Redesigning an antibody Fv against an HTH arsR-type protein

The target was an HTH arsR-type domain-containing protein from Streptomycetaceae.

Target sequence: MIEEQPSEPVCSPDSCRPVMTPEKALDLAGMFKALADPVRLRIASIVACCPAGEICMGDIAAEFNVSGPTVSHHLRKLREAGLLVSERRATEVYYRLTPERLGAAFGELTLLGIAKGDGRS

Starting Fv, with VH and VL each numbered sequentially: VH: QVQLQQSGPRLVRPSQTLSLTCAISGDSVNSASANWSWIRQSPSRGLEWLGRTLYVVRWFNDYAVSVKSRITVNPDTSRNQFTLQLNSVTPEDTALYYCARVHVLLSARGSKYFDYWGQGTLVTVSS VL: QSALTQPASVSGSPGQSITISCTGTSSDVRMENSVNWYQQHPDKAPKVLLYEASKRASGVSSRFSGSKSGNTASLTISGLQAEDQADYHCSSTGKFNTLVFGGGTKLTVL

The two are predicted to dock like this:
Amino acid sequence: MIEEQPSEPVCSPDSCRPVMTPEKALDLAGMFKALADPVRLRIASIVACCPAGEICMGDIAAEFNVSGPTVSHHLRKLREAGLLVSERRATEVYYRLTPERLGAAFGELTLLGIAKGDGRS
Amino acid sequence: QVQLQQSGPRLVRPSQTLSLTCAISGDSVNSASANWSWIRQSPSRGLEWLGRTLYVVRWFNDYAVSVKSRITVNPDTSRNQFTLQLNSVTPEDTALYYCARVHVLLSARGSKYFDYWGQGTLVTVSS
Amino acid sequence: QSALTQPASVSGSPGQSITISCTGTSSDVRMENSVNWYQQHPDKAPKVLLYEASKRASGVSSRFSGSKSGNTASLTISGLQAEDQADYHCSSTGKFNTLVFGGGTKLTVL
């Protein structure tokens, strides 16, 4: 179903790229909501900077000096937003970043002129 | 028009390193909307994804478990290409090797498909 | 196991419809919107037909359609033509940002 025709006479798709669809906006907002938390931002940075490319929940909890249930809650929020993937190995759960999700989001923000790109469009 | 052109040797001896290069035209190896993969195909295993490289503020890599200890995928922005290095090869590594661009869809599930492929390079590992 | 199972071969006559299945065999493979389908003719690289289980890639005939139910995705080719004779591969997202392919299905047009 085509719900709206967002084209305005004064806006040119070529000058600011295609207008973000409602579906993309919903997905992107969910991802940003998951990152809108100081603990989740720090967790994402720890996972992103880990040299092995993966880290278990226990090691994440140790970096924060917080309880396991607290870390588990935040990890679930990030995983549900598609920012992390997880794998159970025996008694531990390991986490890995999904960097292309953030890359696509930066690309959408760059297309809107909200965020400066890295020299690419 | 995105095009991927492969190059590299077609015969490699056991225990040596298999090295292949994929040159990109019509896109950039550090494009924010794509990532770059190596895939191989053999009669016994069919299509097998090996690994990828992508740029998001820095370079990230992911590798298939079966080759993780032996594989490196390296980007080269100055030549706009990326390479496969597979160490310590055995005859089981004989396959038709492809490079491919992964189109990344912005969705909660992160659907990924290969929209451009190189021409393929048949690599034989034998004495 | 590769975690995606396809029949080794299927056949049909021109004009008929055929269906190729792709079944996830473990929790390590996401079957929701991450299933893609590729067509591969002899001596050619694969070409994407469907992505997100049912969406057609640019230029792909509406004779190709896709669906999913539970942990099985299906590719249906209606109005079968001689040029549809090829190998068909499904793929999906594996664990830890990996990608997996099914074993492939050889379609013969009788």

Every structure and binding verdict here came from a computer prediction, and none was measured.

Let's talk about N to A at position 30 and Y to K at position 55, both in VH. They left predicted binding about the same. VH N30, in CDR-H1, had no steady contact with the target, and neither did alanine. VH Y55, in CDR-H2, only grazed target D118, and lysine found no lasting partner. Little was lost or gained, and the starting design remained the parent sequence.

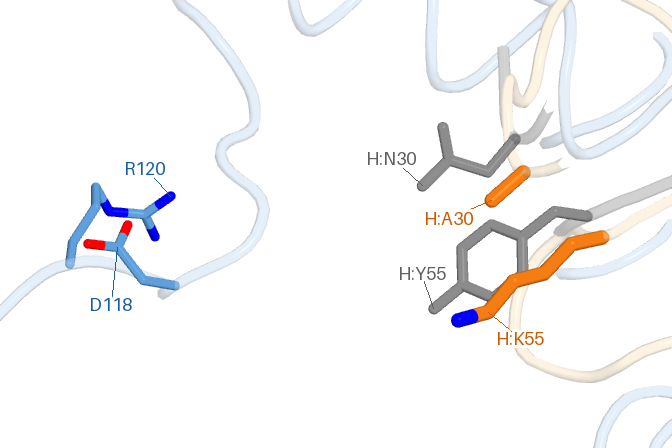
VH N to A at position 30 and Y to K at position 55 with target D118 and R120, showing old side chains in gray, new ones in orange and target residues in blue. The close-ups each come from a single predicted structure, whose polar contacts are dashed; the discussion ignores those that don't recur across predictions.

For N to I at position 30 of VH, the computed verdict was neutral. Like asparagine, isoleucine made no lasting contact, so its hydrophobic side chain probably had nothing to bury against. The change was dropped.

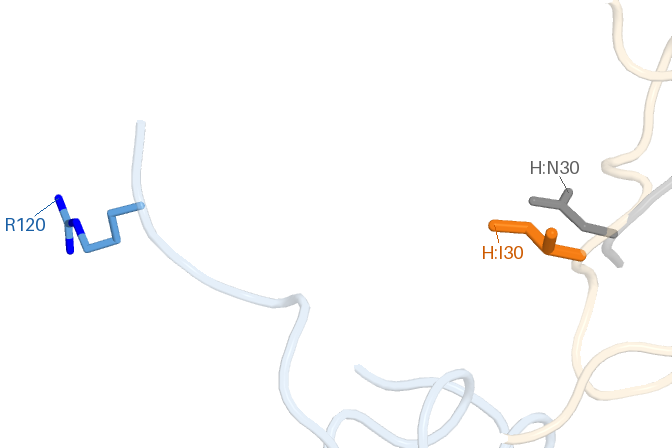
VH N to I at position 30, with target R120.

One would expect the mutant with R to Y at position 58 and V to R at position 104, both in VH, to bind more weakly than the parent sequence. VH R58 had hydrogen-bonded to the backbone of target A48, and VH V104 had rested against target E100. The mutant could not be placed reliably on the target, so either change might have been responsible. Neither was kept.

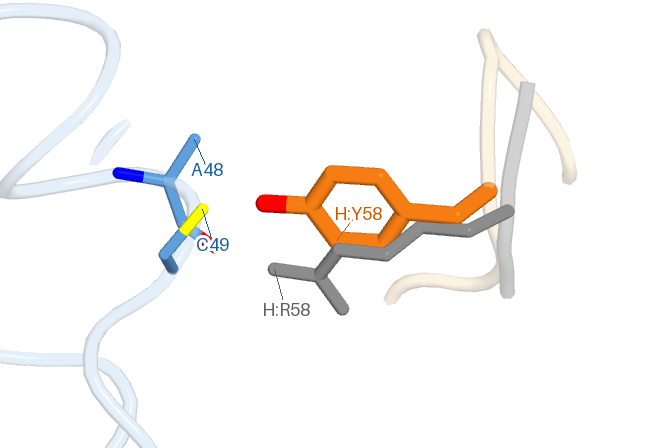
VH R to Y at position 58, laid onto the parent's pose, with target A48 and C49.

The binder bearing S to F at position 31 of VH and F to Y at position 96 of VL was predicted to engage the target less tightly than the parent sequence. VH S31 had only brushed target R120, but VL F96, in CDR-L3, had nestled against target E54 and the strand residues V85, S86, E87, Y94, Y95 and R96. An added hydroxyl can be costly to bury in such a site. With a second change present and no trustworthy pose, that remained a guess, and the mutant was set aside.

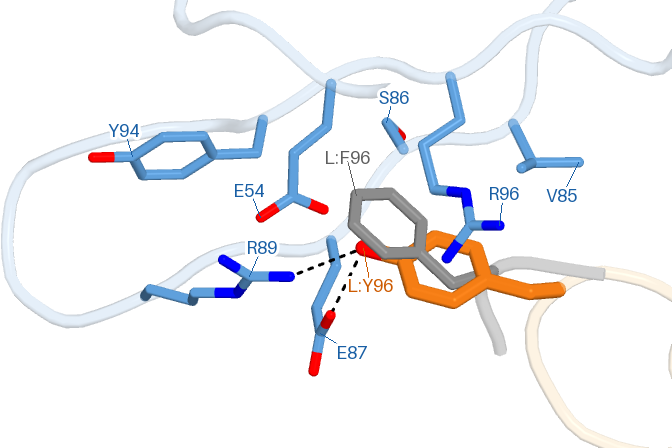
VL F to Y at position 96, with target E54, V85, E87, Y94 and R96.

When A to E at position 108 of VH and F to V at position 96 of VL were introduced, modelled binding declined. VH A108, in CDR-H3, had lightly touched target D27 and R101, so glutamate may have met repulsion from the aspartate. Valine may also have been too short to cover the patch under VL F96. The pose was too uncertain to check either idea, and the parent sequence stood.

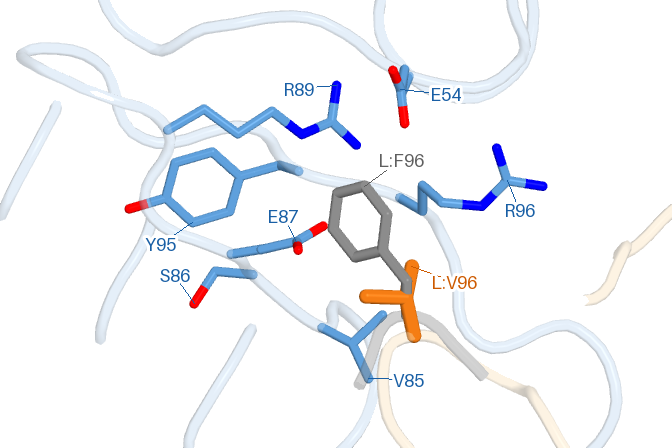
VL F to V at position 96, with target E54, V85, E87, Y95 and R96.

Let's turn to Y to V at position 55 of VH with F to T at position 96 of VL. This pair hurt predicted binding and was discarded. Again, no dependable pose emerged. VH Y55 had been marginal beside target D118, and an earlier mutant had tolerated its loss, so suspicion fell on the small, polar threonine replacing a well-packed ring.

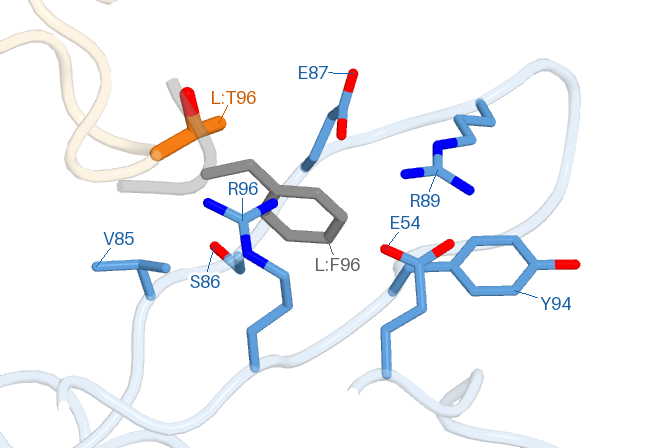
VL F to T at position 96, with target E54, V85, E87, Y94 and R96.

For A to L at position 32 and F to W at position 60, both in VH, the predicted verdict was favorable. VH A32 had only skimmed target G103, A104 and R120, whereas leucine settled against G103. Glycine leaves a helix surface open, which a longer hydrophobic side chain can cover. VH W60 kept phenylalanine's contacts with target L97 and P99 and also reached A48. Either change could have helped, and both entered the parent sequence.

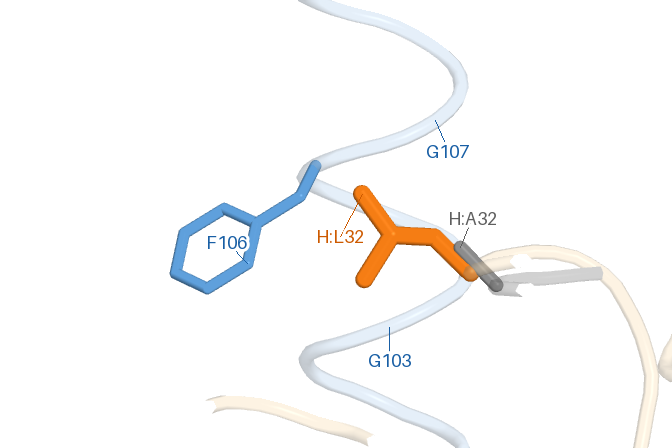
VH A to L at position 32, with target G103, F106 and G107.

One would expect the mutant with F to M at position 96 of VL to bind more tightly than the parent sequence. Methionine lay against the same target residues as phenylalanine had: E54, V85 to E87, and Y94 to R96. The contacts alone therefore did not explain the gain, though a flexible hydrophobic chain may have fitted the strands better than a rigid ring. Made on its own, this change earned the credit and was carried forward.

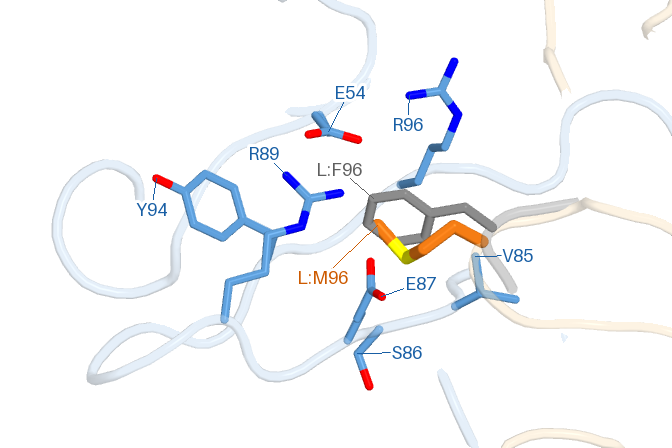
VL F to M at position 96, with target E54, V85, E87, Y94 and R96.

The binder with L to W at position 32 and V to T at position 56, both in VH, was modelled to hold the target less tightly than the parent sequence. In the parent, VH L32 lay against target G103 and F106, and VH V56 against P99 and G103. Tryptophan kept only F106, and threonine only P99. Uncovering G103 was a plausible cause, but the blame could not be divided, and both changes were dropped.

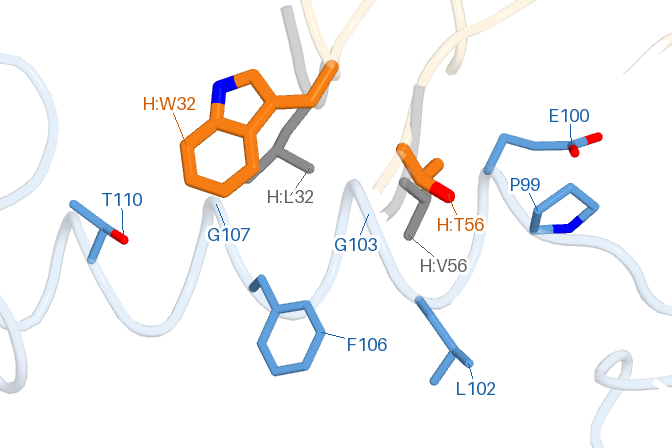
VH L to W at position 32 and V to T at position 56, with target P99, G103 and F106.

When N to T at position 30 and W to F at position 60 were introduced into VH, predicted binding held about steady. In this parent, VH N30 leaned on target R120 and made a backbone hydrogen bond to it, while threonine merely grazed D118. VH F60 gave up target A48, and VH L106 lost target A105. These contacts apparently mattered little, hinting that VH L32 had contributed more than W60 to their joint gain. The parent sequence was retained.

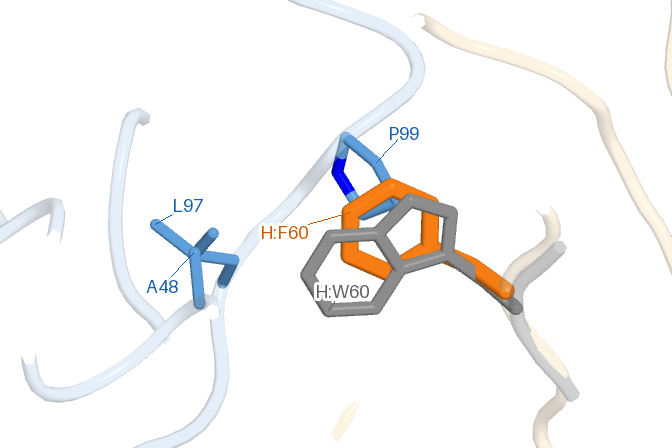
VH W to F at position 60, with target A48, L97 and P99.

Let's talk about V to F at position 57 and S to K at position 107, both in VH. Together they helped predicted binding. VH V57 had lacked a steady partner, but phenylalanine reached target F106, pairing hydrophobic rings. VH S107 had brushed target D27, and lysine made only glancing contact with D27 and R101, while neighboring VH A108 gained a backbone hydrogen bond to D27. The ring contact, a positive charge near the aspartate or the new bond might each have contributed. Both changes joined the parent sequence.

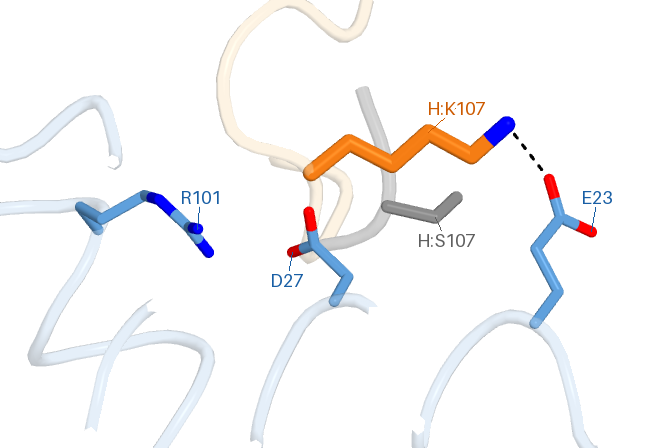
VH S to K at position 107, with target E23, D27 and R101.

For K to R at position 107 of VH, the computed verdict was neutral. Arginine kept the positive charge and the same light touch on target D27 and R101, suggesting that exact shape mattered little at this edge. Lysine stayed.

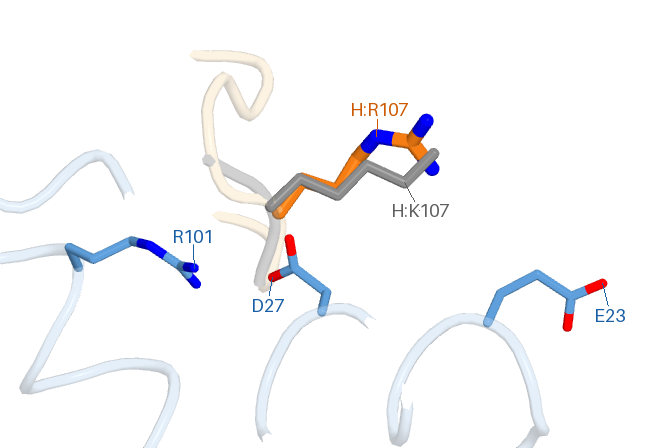
VH K to R at position 107, with target E23, D27 and R101.

One would expect the mutant with K to S at position 107 of VH and M to F at position 96 of VL to bind more weakly than the parent sequence. Serine still grazed target D27 and R101, but phenylalanine lacked methionine's contacts with target E54 and Y95, and VH L106 came away from target E108. This fitted the earlier preference for methionine, although the lost lysine could also have mattered. Neither reversion was kept.

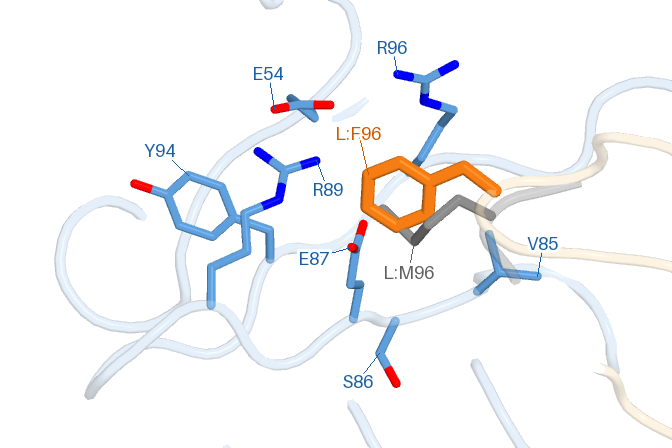
VL M to F at position 96, with target E54, V85, E87, Y94 and R96.

The binder bearing A to P at position 57 and M to F at position 96, both in VL, was predicted to engage the target less tightly than the parent sequence. VL position 57, in CDR-L2, had no steady target contact with either residue. Phenylalanine again missed target Y95, and VH N61 lost its backbone hydrogen bond to target R96. Losing methionine was the likelier cause, though proline might have acted indirectly. The parent sequence stood.

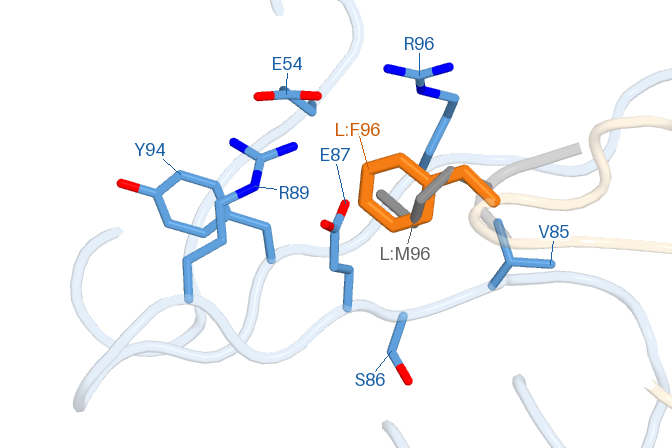
VL M to F at position 96, with target V85, S86, E87, Y94 and R96.

When L to R at position 54 of VH was introduced, predicted binding declined sharply. VH L54 had sat against target P99 and E100. Arginine kept P99 and formed a salt bridge with E100, but VH R52 lost its own bridge to that glutamate. VH L32 and V56 both left target G103, and VH R109 came close to the like-charged target R101. A new contact between VL N97 and target V85 did not compensate. The arginine seemed to compete for an acid that already had partners, disturbing the packing nearby, and it was rejected.

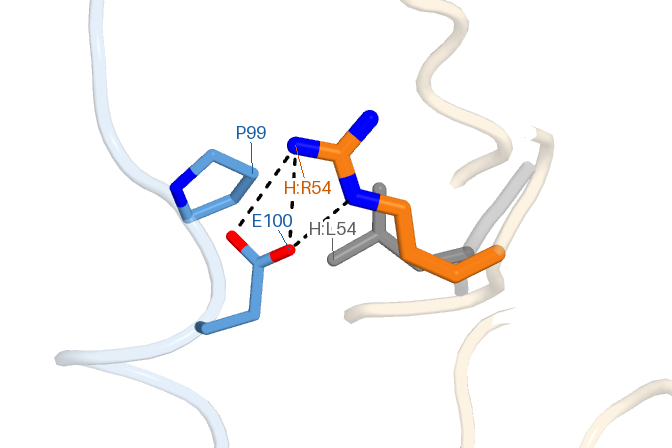
VH L to R at position 54, with target P99 and E100.

Let's consider V to A at position 56 of VH. It hurt predicted binding and was not kept. Alanine still touched target P99 but fell short of G103, as threonine had. VH K112 also stopped packing against target E100, and VL N97 lost a hydrogen bond to target T98. Valine's nonpolar bulk appeared to suit the span between P99 and G103.

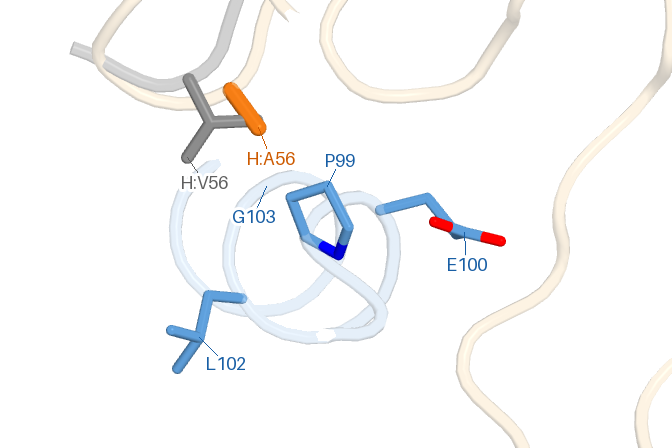
VH V to A at position 56, with target P99, E100, L102 and G103.

The best design overall carried A to L at position 32, V to F at position 57, F to W at position 60 and S to K at position 107 in VH, plus F to M at position 96 in VL. It was predicted to bind far better than the starting design, with moderate confidence in the modelled interface.

Final sequence: VH: QVQLQQSGPRLVRPSQTLSLTCAISGDSVNSLSANWSWIRQSPSRGLEWLGRTLYVFRWWNDYAVSVKSRITVNPDTSRNQFTLQLNSVTPEDTALYYCARVHVLLKARGSKYFDYWGQGTLVTVSS VL: QSALTQPASVSGSPGQSITISCTGTSSDVRMENSVNWYQQHPDKAPKVLLYEASKRASGVSSRFSGSKSGNTASLTISGLQAEDQADYHCSSTGKMNTLVFGGGTKLTVL

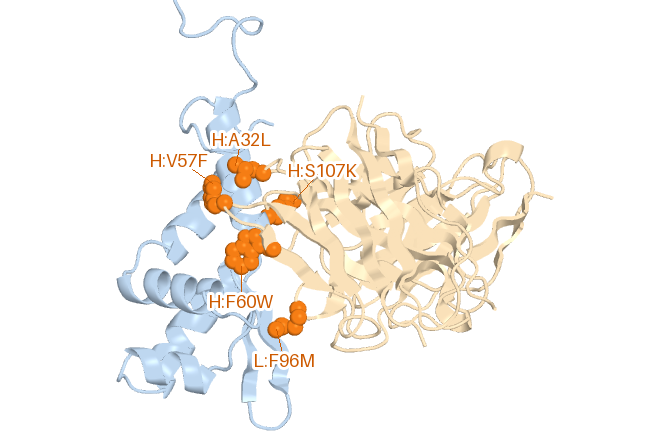
The final complex, with the target in pale blue, the binder in pale orange and the side chains that differ from the start as orange spheres.

The predictions favored hydrophobic cover along the target helix from P99 to E108. VH L32 and V56 covered target G103, VH L54 and V56 met P99, VH F57 reached F106, and VH L106 lay along A104, A105 and E108. Either tryptophan or phenylalanine seemed to serve at VH position 60. On the target's strands, long, flexible methionine was the preferred residue at VL position 96. Polar contacts framed this packing, with VH R52 and K112 pairing with target E100 and VH D62 with target R96. Lysine and arginine did about equally well at VH position 107, and VH position 30 tolerated varied side chains.

The predictions argued most strongly against adding another positive charge beside target E100 at VH position 54, and also against shrinking VH V56. Tryptophan at VH position 32, threonine at VH position 56, tyrosine at VH position 58, arginine at VH position 104, and tyrosine, valine or threonine at VL position 96 also looked best avoided, though each was seen only alongside a second change.